# Recognition of Darcynin 1 by an antibody Fv

The target is Darcynin 1 from Actinomycetes: MINEAAATETRFVVFVHLTALPSWLRLPHERRAAVRADELLTAFAAHPRIHTQWIDVESYSAASSDILIAHVTDLADWNLLFEKLRDTSFFSEPYFRVDQILVGIEDGYRAAETGAGAA

The starting antibody Fv is: VH: EVQLVESGGGLVQPGGSLRLSCAASEILSPTTRLRWVRQAPGKGLEWVSDIKLFGRTRYADSVKGRFSISRDNSKNTMYLQMSDLRAEDTAVYYCARNSLNNVFVFGVWGQGTTVTVSS VL: DIQMTQSPASLSASVGDRVTISCQASQDVKLLLNWYQHKPGRAPKLLIFDASELETGVPSRFSGSGSGTHFTLTISSLQPEDIATYYCLQGRSKPLTFGGGTKVEIK

Backbone model:
């Protein structure tokens, strides 16, 4: 039997707007790579149902240097990942400031149009 | 400029209940981090409760099971429902939210509302 | 829980004096240490975040330093309006915990 709940599951997209701090910019490239691999990628790997992208936006934005995009179907899972991220050197040294977090619902306009699905 | 205003404090007998409100001058997004902090007479600041991203709540052990934090984004208001109040709950209660450009830093605070629990 | 210990508990100094307040964490909090100024009847005011970053609108006579388990707040030239209690707050480990405060008075 096909899981009907999975077919209608809400898909969230989380946008974490980030600014690289001088502490990060002063690191040697090999140290940045190590921090990324040892801490950031390890945290993401612990949450395989969350798909992430790290986007460099500095050339196109005065407000932020980077955006982390996360595709999430379980907000409790996202909260656990975010707690792990807070503990990494990225946010505890810190190397990055979290400027803003935006959350969207993929195709959310369709839920509003049907009324029953918006509840 | 974002402002927070607490209300609902007063004199209450032990075992009584109060509901504190924290009204925001600007729209509270679902990703705004909100918390209650209190200061008992002659004591320092103490964390009481917060709302994590997407509505998860946490409480200090001293108030767990007696206090309930909530938010109503349509009214730009956070609440603290306090039940089974005790003398040690006497304090000035502050609400706070994260800074506009830093999710992890609580830079916006209200002026406080006083709760007195006395026979 | 991470315990935060502030010293001194109180101090008196003259206008123009350099004032230093210490904050000690029971565990490594890296740079995640904030400083607040609190005056009776007023909202707490963020002064310094992430150990050394000055909040917008805070006078440059305030500065922060330190990392790991030991942090300081310095007022380079104490002014009458700086009479307040100062609190550190660690931001690394939940529950986030405040120091006990340092009351600053003018002689």
């Amino acid at each position: 039997m096909i899981n009907e709940a999975a077919a209608t599951e809400t898909r969230f997209v989380v946008f974490v707007h980030l600014t690289a701090l001088p502490s990060w910019l002063r690191l040697p490239h090999e140290r940045r790579a190590a921090v990324r691999a040892d801490e950031l990628l390890t945290a993401f790997a612990a949450h395989p149902r969350i798909h992430t992208q790290w986007i460099d936006v500095e050339s196109y934005s005065a407000a932020s240097s980077d955006i982390l995009i996360a595709h999430v179907t379980d907000l409790a899972d996202w909260n656990l990942l975010f707690e792990k991220l807070r503990d990494t050197s990225f946010f505890s040294e810190p190397y990055f400031r979290v400027d803003q977090i935006l959350v969207g619902i993929e195709d959310g306009y369709r839920a509003a149009e049907t009324g029953a699905g918006a509840a | 400029e974002v402002q927070l205003v607490e209300s609902g404090g007063g004199l209450v007998q032990p075992g009584g209940s109060l509901r504190l409100s924290c009204a925001a001058s600007e729209i509270l997004s679902p990703t705004t981090r909100l918390r209650w902090v209190r200061q008992a007479p002659g004591k320092g600041l103490e964390w009481v409760s917060d709302i994590k991203l997407f509505g998860r709540t946490r409480y200090a052990d001293s108030v767990k099971g007696r206090f309930s934090i909530s938010r109503d984004n349509s009214k730009n208001t956070m609440y603290l429902q306090m039940s089974d109040l005790r003398a040690e709950d006497t304090a000035v209660y502050y609400c706070a939210r994260n800074s506009l450009n830093n999710v992890f830093v609580f830079g916006v605070w209200g002026q406080g509302t006083t709760v007195t629990v006395s026979s | 829980d991470i315990q935060m210990t502030q010293s001194p508990a109180s101090l008196s100094a003259s206008v123009g004096d350099r004032v230093t307040i210490s904050c000690q964490a029971s565990q490594d909090v890296k740079l995640l240490l904030n400083w607040y100024q609190h005056k009776p009847g007023r909202a707490p005011k963020l002064l310094i975040f992430d150990a050394s970053e000055l909040e917008t609108g805070v006078p440059s006579r305030f500065s922060g330093s330190g990392s790991g388990t030991h942090f300081t707040l310095t007022i380079s030239s104490l002014q009458p309006e700086d009479i307040a209690t100062y609190y550190c707050l660690q931001g690394r480990s939940k529950p986030l915990t405040f120091g006990g405060g340092t009351k600053v008075e003018i002689k």

The site spans a helical stretch of the target from L75 to S92, the loop residues E93 and P94, and strand residues including V14, R97, V98, I101 and V103. Binder residues are labelled heavy or light and numbered sequentially along each chain.

All structures and outcomes here come from computational prediction, not measurement. Each trial edits the best design so far, called the incumbent, and is compared with it.

## Trial 1: heavy N101→E

Heavy N101, in CDR-H3, hydrogen-bonds through its backbone to target R97. The calculation strongly disfavors glutamate here and yields no reliable pose. A backbone bond does not explain this sensitivity, though the new charge may be repelled by nearby target D99.

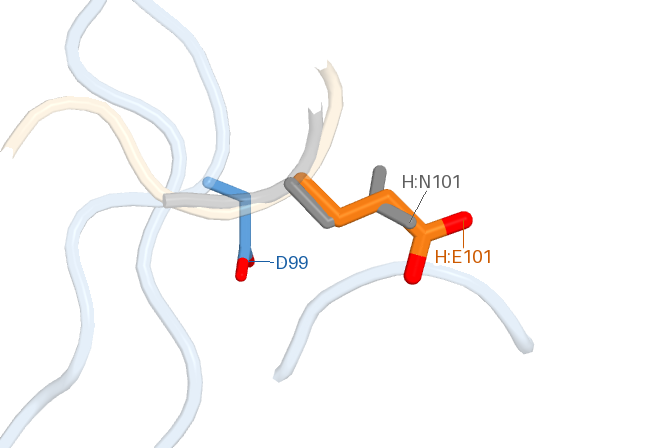
Heavy N101→E is shown near target D99, with the old side chain gray, the new one orange and the target blue. Here and below, any dashes link polar atoms that lie close in one sampled model; the text goes by what most predictions agree on, which may be fewer bonds.

## Trial 2: heavy R56→L + heavy F104→V + light L32→N

Heavy R56 rests against target N79, heavy F104 sits among target F82, R86, F91 and V98, and light L32 covers target S92 and P94. The combination is strongly disfavored, and its placement is uncertain. Valine probably cannot fill the space the ring occupies, although any of the edits could contribute.

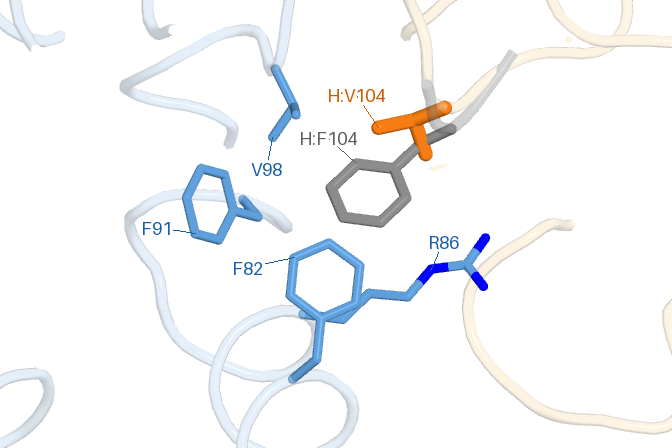
Heavy F104→V is overlaid on the incumbent's pose beside target F82, R86, F91 and V98.

## Trial 3: heavy T31→L + heavy V103→I + light L96→Q

Heavy T31 lies against target I101 and hydrogen-bonds to its backbone. Heavy V103 pairs backbones with target V98 and contacts target Q100 and I101, while light L96 grazes target R86. The calculation disfavors these edits by a wide margin, leaving no dependable geometry. Loss of the threonine hydroxyl is one plausible cause.

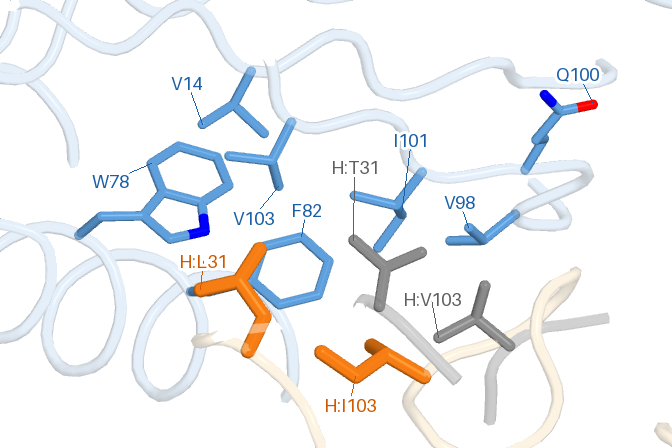
Heavy V103→I and heavy T31→L appear with target residues including F82, V98, Q100 and I101.

## Trial 4: light V29→R + light L31→D + light L96→I

Light L31, in CDR-L1, leans on target E93 and P94. Light V29 has no lasting target contact, and light L96 only brushes target R86. This variant is heavily disfavored and cannot be placed with confidence. An aspartate beside target E93 may be repelled, or the arginine may distort the binder's loop.

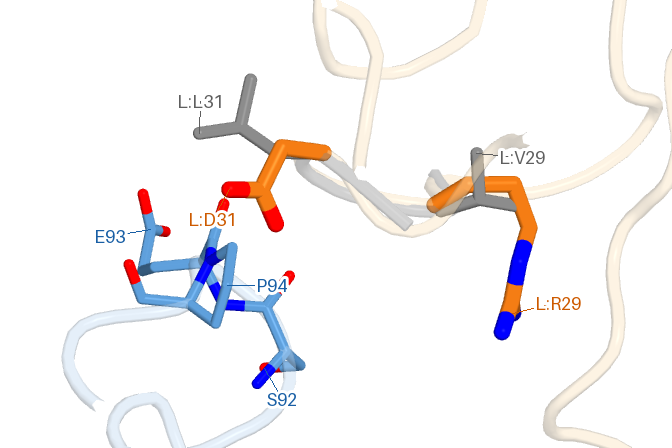
Light L31→D and light V29→R are laid onto the incumbent's pose near target S92, E93 and P94.

## Trial 5: light D50→A + light R92→E

Light D50, in CDR-L2, touches target P94, and light R92, in CDR-L3, skims target S92. The pair is strongly disfavored by the calculation, with no convincing pose. These modest contacts hardly explain so large a loss, though glutamate may suit the target's acidic surface poorly.

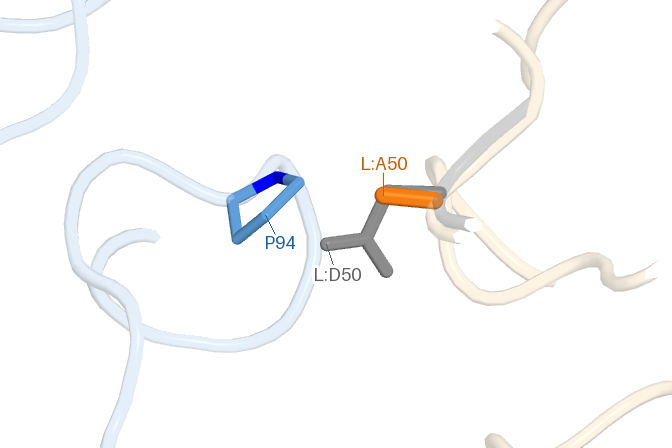
Light D50→A is superimposed on the incumbent's pose next to target P94.

## Trial 6: heavy F104→I + light R92→L

Heavy F104 nestles against target F82, R86, F91 and V98, whereas light R92 scarcely reaches target S92. The calculation strongly disfavors the replacements and settles on no clear arrangement. As in trial 2, a branched aliphatic side chain may be a poor substitute for a flat ring, but neither trial isolates that edit.

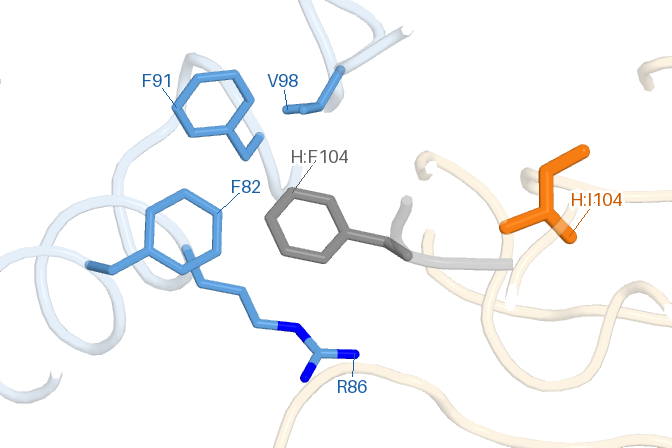
Heavy F104→I is set into the incumbent's pose among target F82, R86, F91 and V98.

## Trial 7: heavy R33→N + heavy V103→L + light K30→R

Heavy R33 holds a positive charge close to target R86. Heavy V103 lies along target V98, Q100 and I101, and light K30 touches target S92 and forms a salt bridge with target E93. The combination is favored by the calculation and replaces the starting design as incumbent.

Heavy N33 makes no steady contact. Heavy L103 keeps the backbone bond to target V98 and exchanges target Q100 for F82, while light R30 keeps the salt bridge and adds a hydrogen bond to target S92. Elsewhere, heavy L53 gains target I101 and light D50 loses target P94. Reduced repulsion, better hydrophobic packing and the added bond could all help, but their shares cannot be separated.

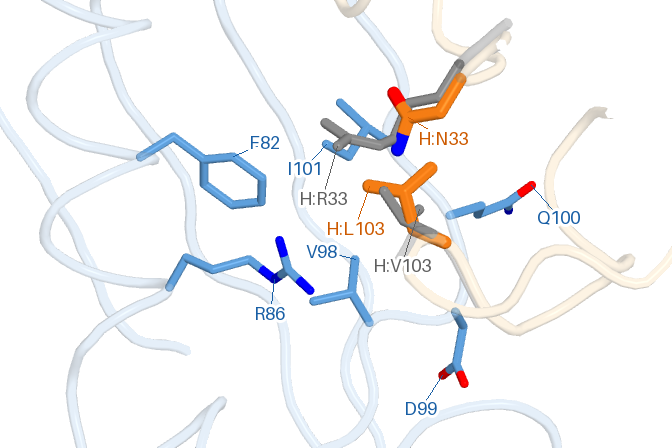
Heavy V103→L and heavy R33→N are drawn with target residues including F82, R86, V98 and I101.

## Trial 8: light L32→R

Light L32 offers a nonpolar surface to target S92 and P94. Arginine in its place is strongly disfavored, and no trustworthy pose emerges. The longer, charged side chain probably crowds this spot or is repelled by target R86.

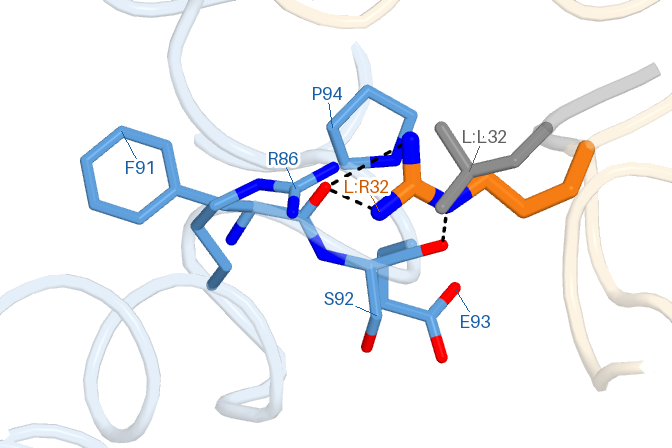
Light L32→R is shown with target R86, F91, S92, E93 and P94.

## Trial 9: heavy F54→L

In the incumbent, heavy F54 of CDR-H2 contacts target V14, L75, W78, N79 and V103. The calculation heavily disfavors leucine and leaves the pose unresolved. Since this edit stands alone, hydrophobicity by itself seems insufficient: the patch probably needs the breadth of an aromatic ring.

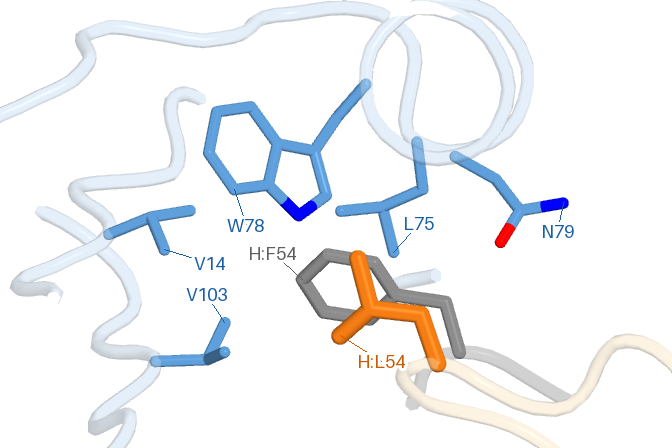
Heavy F54→L appears among target V14, L75, W78, N79 and V103.

## Trial 10: heavy R58→P + heavy L103→V + heavy F104→R

Heavy R58 forms a salt bridge with target E83, while heavy L103 and heavy F104 share the surface around target F82 and V98. These edits are disfavored by a large margin, with no reliable complex. Valine was accommodated in the starting design, so suspicion falls more on proline, which cannot make the salt bridge, and on arginine in a nonpolar site beside target R86.

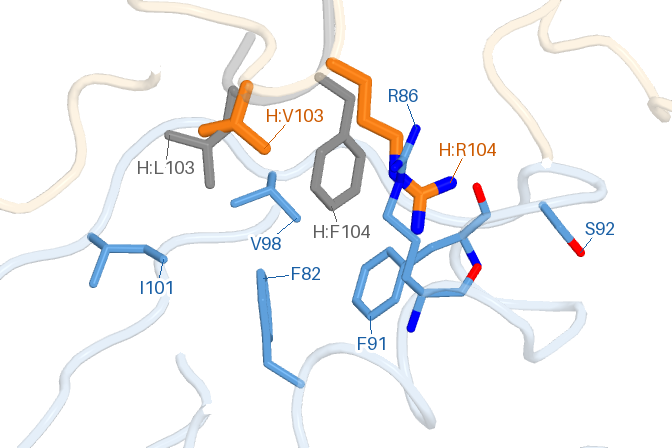
Heavy F104→R and heavy L103→V are overlaid on the incumbent's pose near target F82, R86, F91, V98 and I101.

## Trial 11: heavy F54→H + heavy F104→H

Heavy F54 covers the patch around target W78, and heavy F104 the one around target F82 and F91. The calculation strongly disfavors the histidines and cannot place the variant securely. Their rings are aromatic but smaller and more polar, which likely suits one or both patches badly.

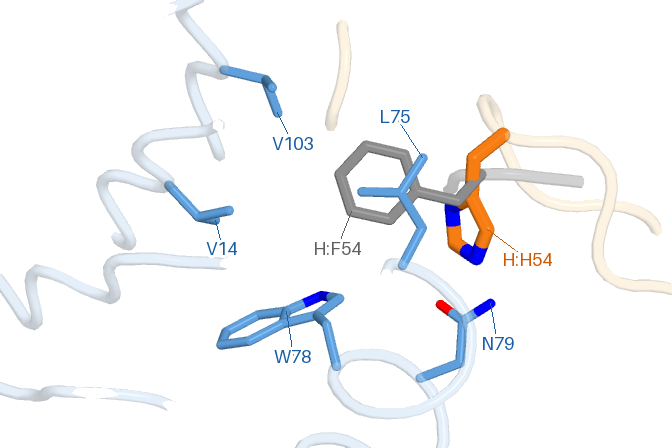
Heavy F54→H is laid onto the incumbent's pose with target V14, L75, W78, N79 and V103.

## Trial 12: heavy T31→Y

Heavy T31, in CDR-H1, touches target I101 and bonds to its backbone. Tyrosine is strongly disfavored, with no well-defined pose. Its hydroxyl sits at the end of a bulky ring, so this result, like trial 3, is consistent with a need for a short polar side chain.

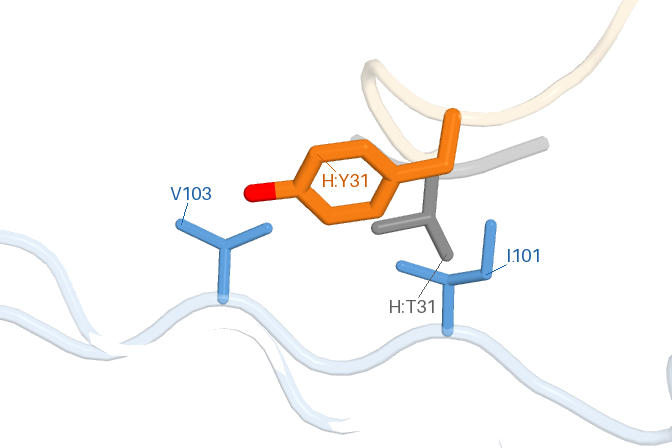
Heavy T31→Y is drawn beside target I101 and V103.

## Trial 13: light L31→K + light K94→H

Light L31 rests on target E93 and P94 and shares a backbone hydrogen bond with the former. Light K94 forms a salt bridge with target E83. The calculation favors the pair, and both edits enter the incumbent.

Light K31 now forms a salt bridge with target E93, and its backbone bond shifts to target S92. Light H94 has no persistent contact. Light L32 gains target R86, light D50 regains target P94, and light R92 forms a salt bridge with target D87. Better charge pairing along this edge plausibly outweighs the lost bridge, though neither edit is tested alone.

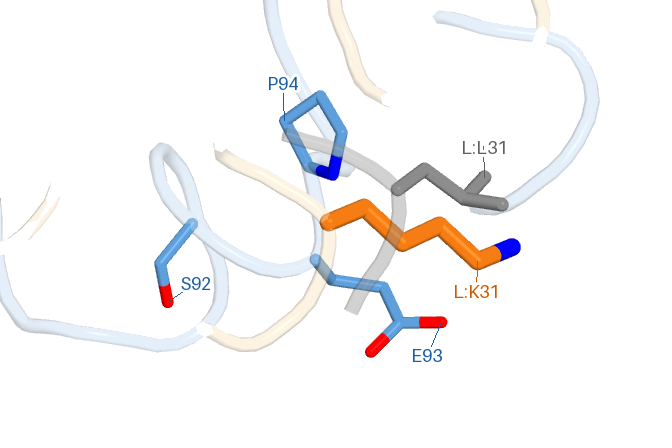
Light L31→K is shown against target S92, E93 and P94.

## Trial 14: light G91→D

Light G91, in CDR-L3, makes only glancing contact with target R86 in the incumbent. Aspartate is favored by the calculation and is carried forward. Its backbone hydrogen-bonds to target R86, restoring a contact seen in the starting design, although heavy K52 now lies near that like-charged arginine. The aspartate may steady the loop or offset the local positive charge, but no salt bridge is seen.

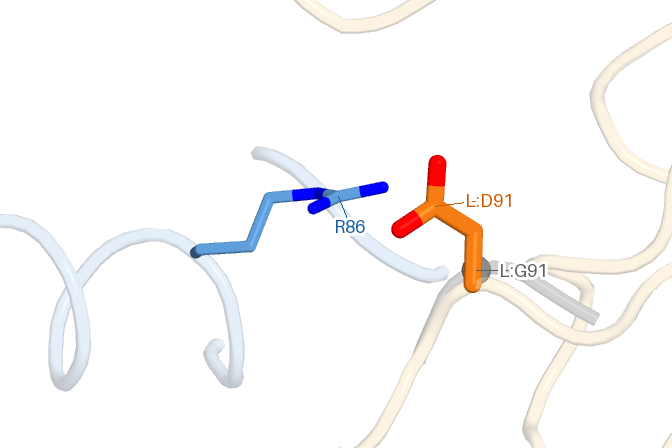
Light G91→D appears next to target R86.

## Trial 15: heavy N102→F + light L32→M

Heavy N102 lies against target R97, and light L32 against target R86 and S92. This pair is strongly disfavored and gives no credible pose, so the incumbent stands. Phenylalanine may be too bulky, or methionine may fit less snugly than leucine; the contacts do not decide between these readings.

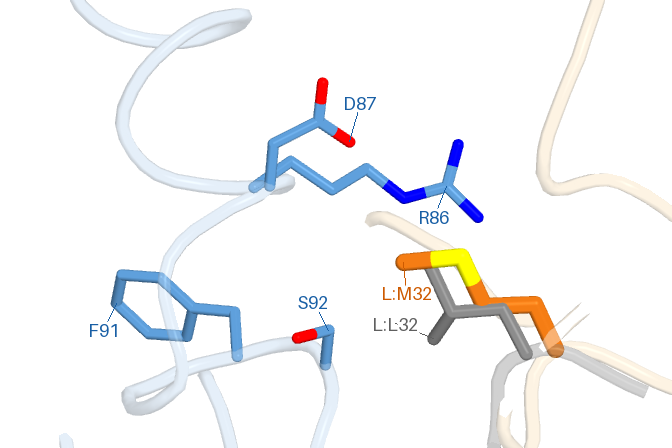
Light L32→M is drawn with target R86, D87, F91 and S92.

## The resulting design

The best design carries heavy R33→N + heavy V103→L + light K30→R + light L31→K + light G91→D + light K94→H. The calculation strongly favors it over the start, and its interface is predicted with confidence.

Its sequence is: VH: EVQLVESGGGLVQPGGSLRLSCAASEILSPTTNLRWVRQAPGKGLEWVSDIKLFGRTRYADSVKGRFSISRDNSKNTMYLQMSDLRAEDTAVYYCARNSLNNLFVFGVWGQGTTVTVSS VL: DIQMTQSPASLSASVGDRVTISCQASQDVRKLLNWYQHKPGRAPKLLIFDASELETGVPSRFSGSGSGTHFTLTISSLQPEDIATYYCLQDRSHPLTFGGGTKVEIK

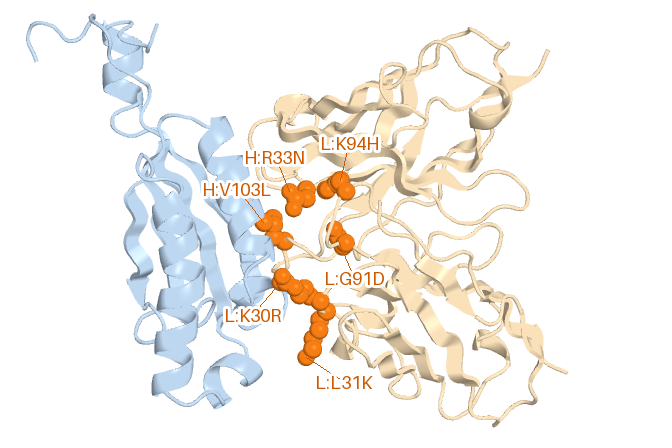
The whole final complex shows the target in pale blue and the binder in pale orange, with side chains that differ from the start as orange spheres.

## What the target asks of a binder

The predictions favor a hydrophobic core from the heavy chain: phenylalanine at heavy 54 against target L75 and W78, phenylalanine at heavy 104 against target F82 and F91, and an aliphatic residue at heavy 103, leucine in the best design. Along the target strand, they favor a small hydrogen-bonding residue at heavy 31 and backbone bonds from heavy N101 and heavy L103.

Around that core, they favor complementary charge. In the final model, heavy R56 and heavy R58 meet target E83, light R30 and light R92 meet target D87, and light K31 meets target E93. Target R86 is met by leucine at light 32 and aspartate at light 91.

Single edits argue most directly against leucine at heavy 54, tyrosine at heavy 31, glutamate at heavy 101 and arginine at light 32. Combined edits suggest, less firmly, keeping the phenyl ring at heavy 104 and avoiding acidic side chains opposite target D87 and E93.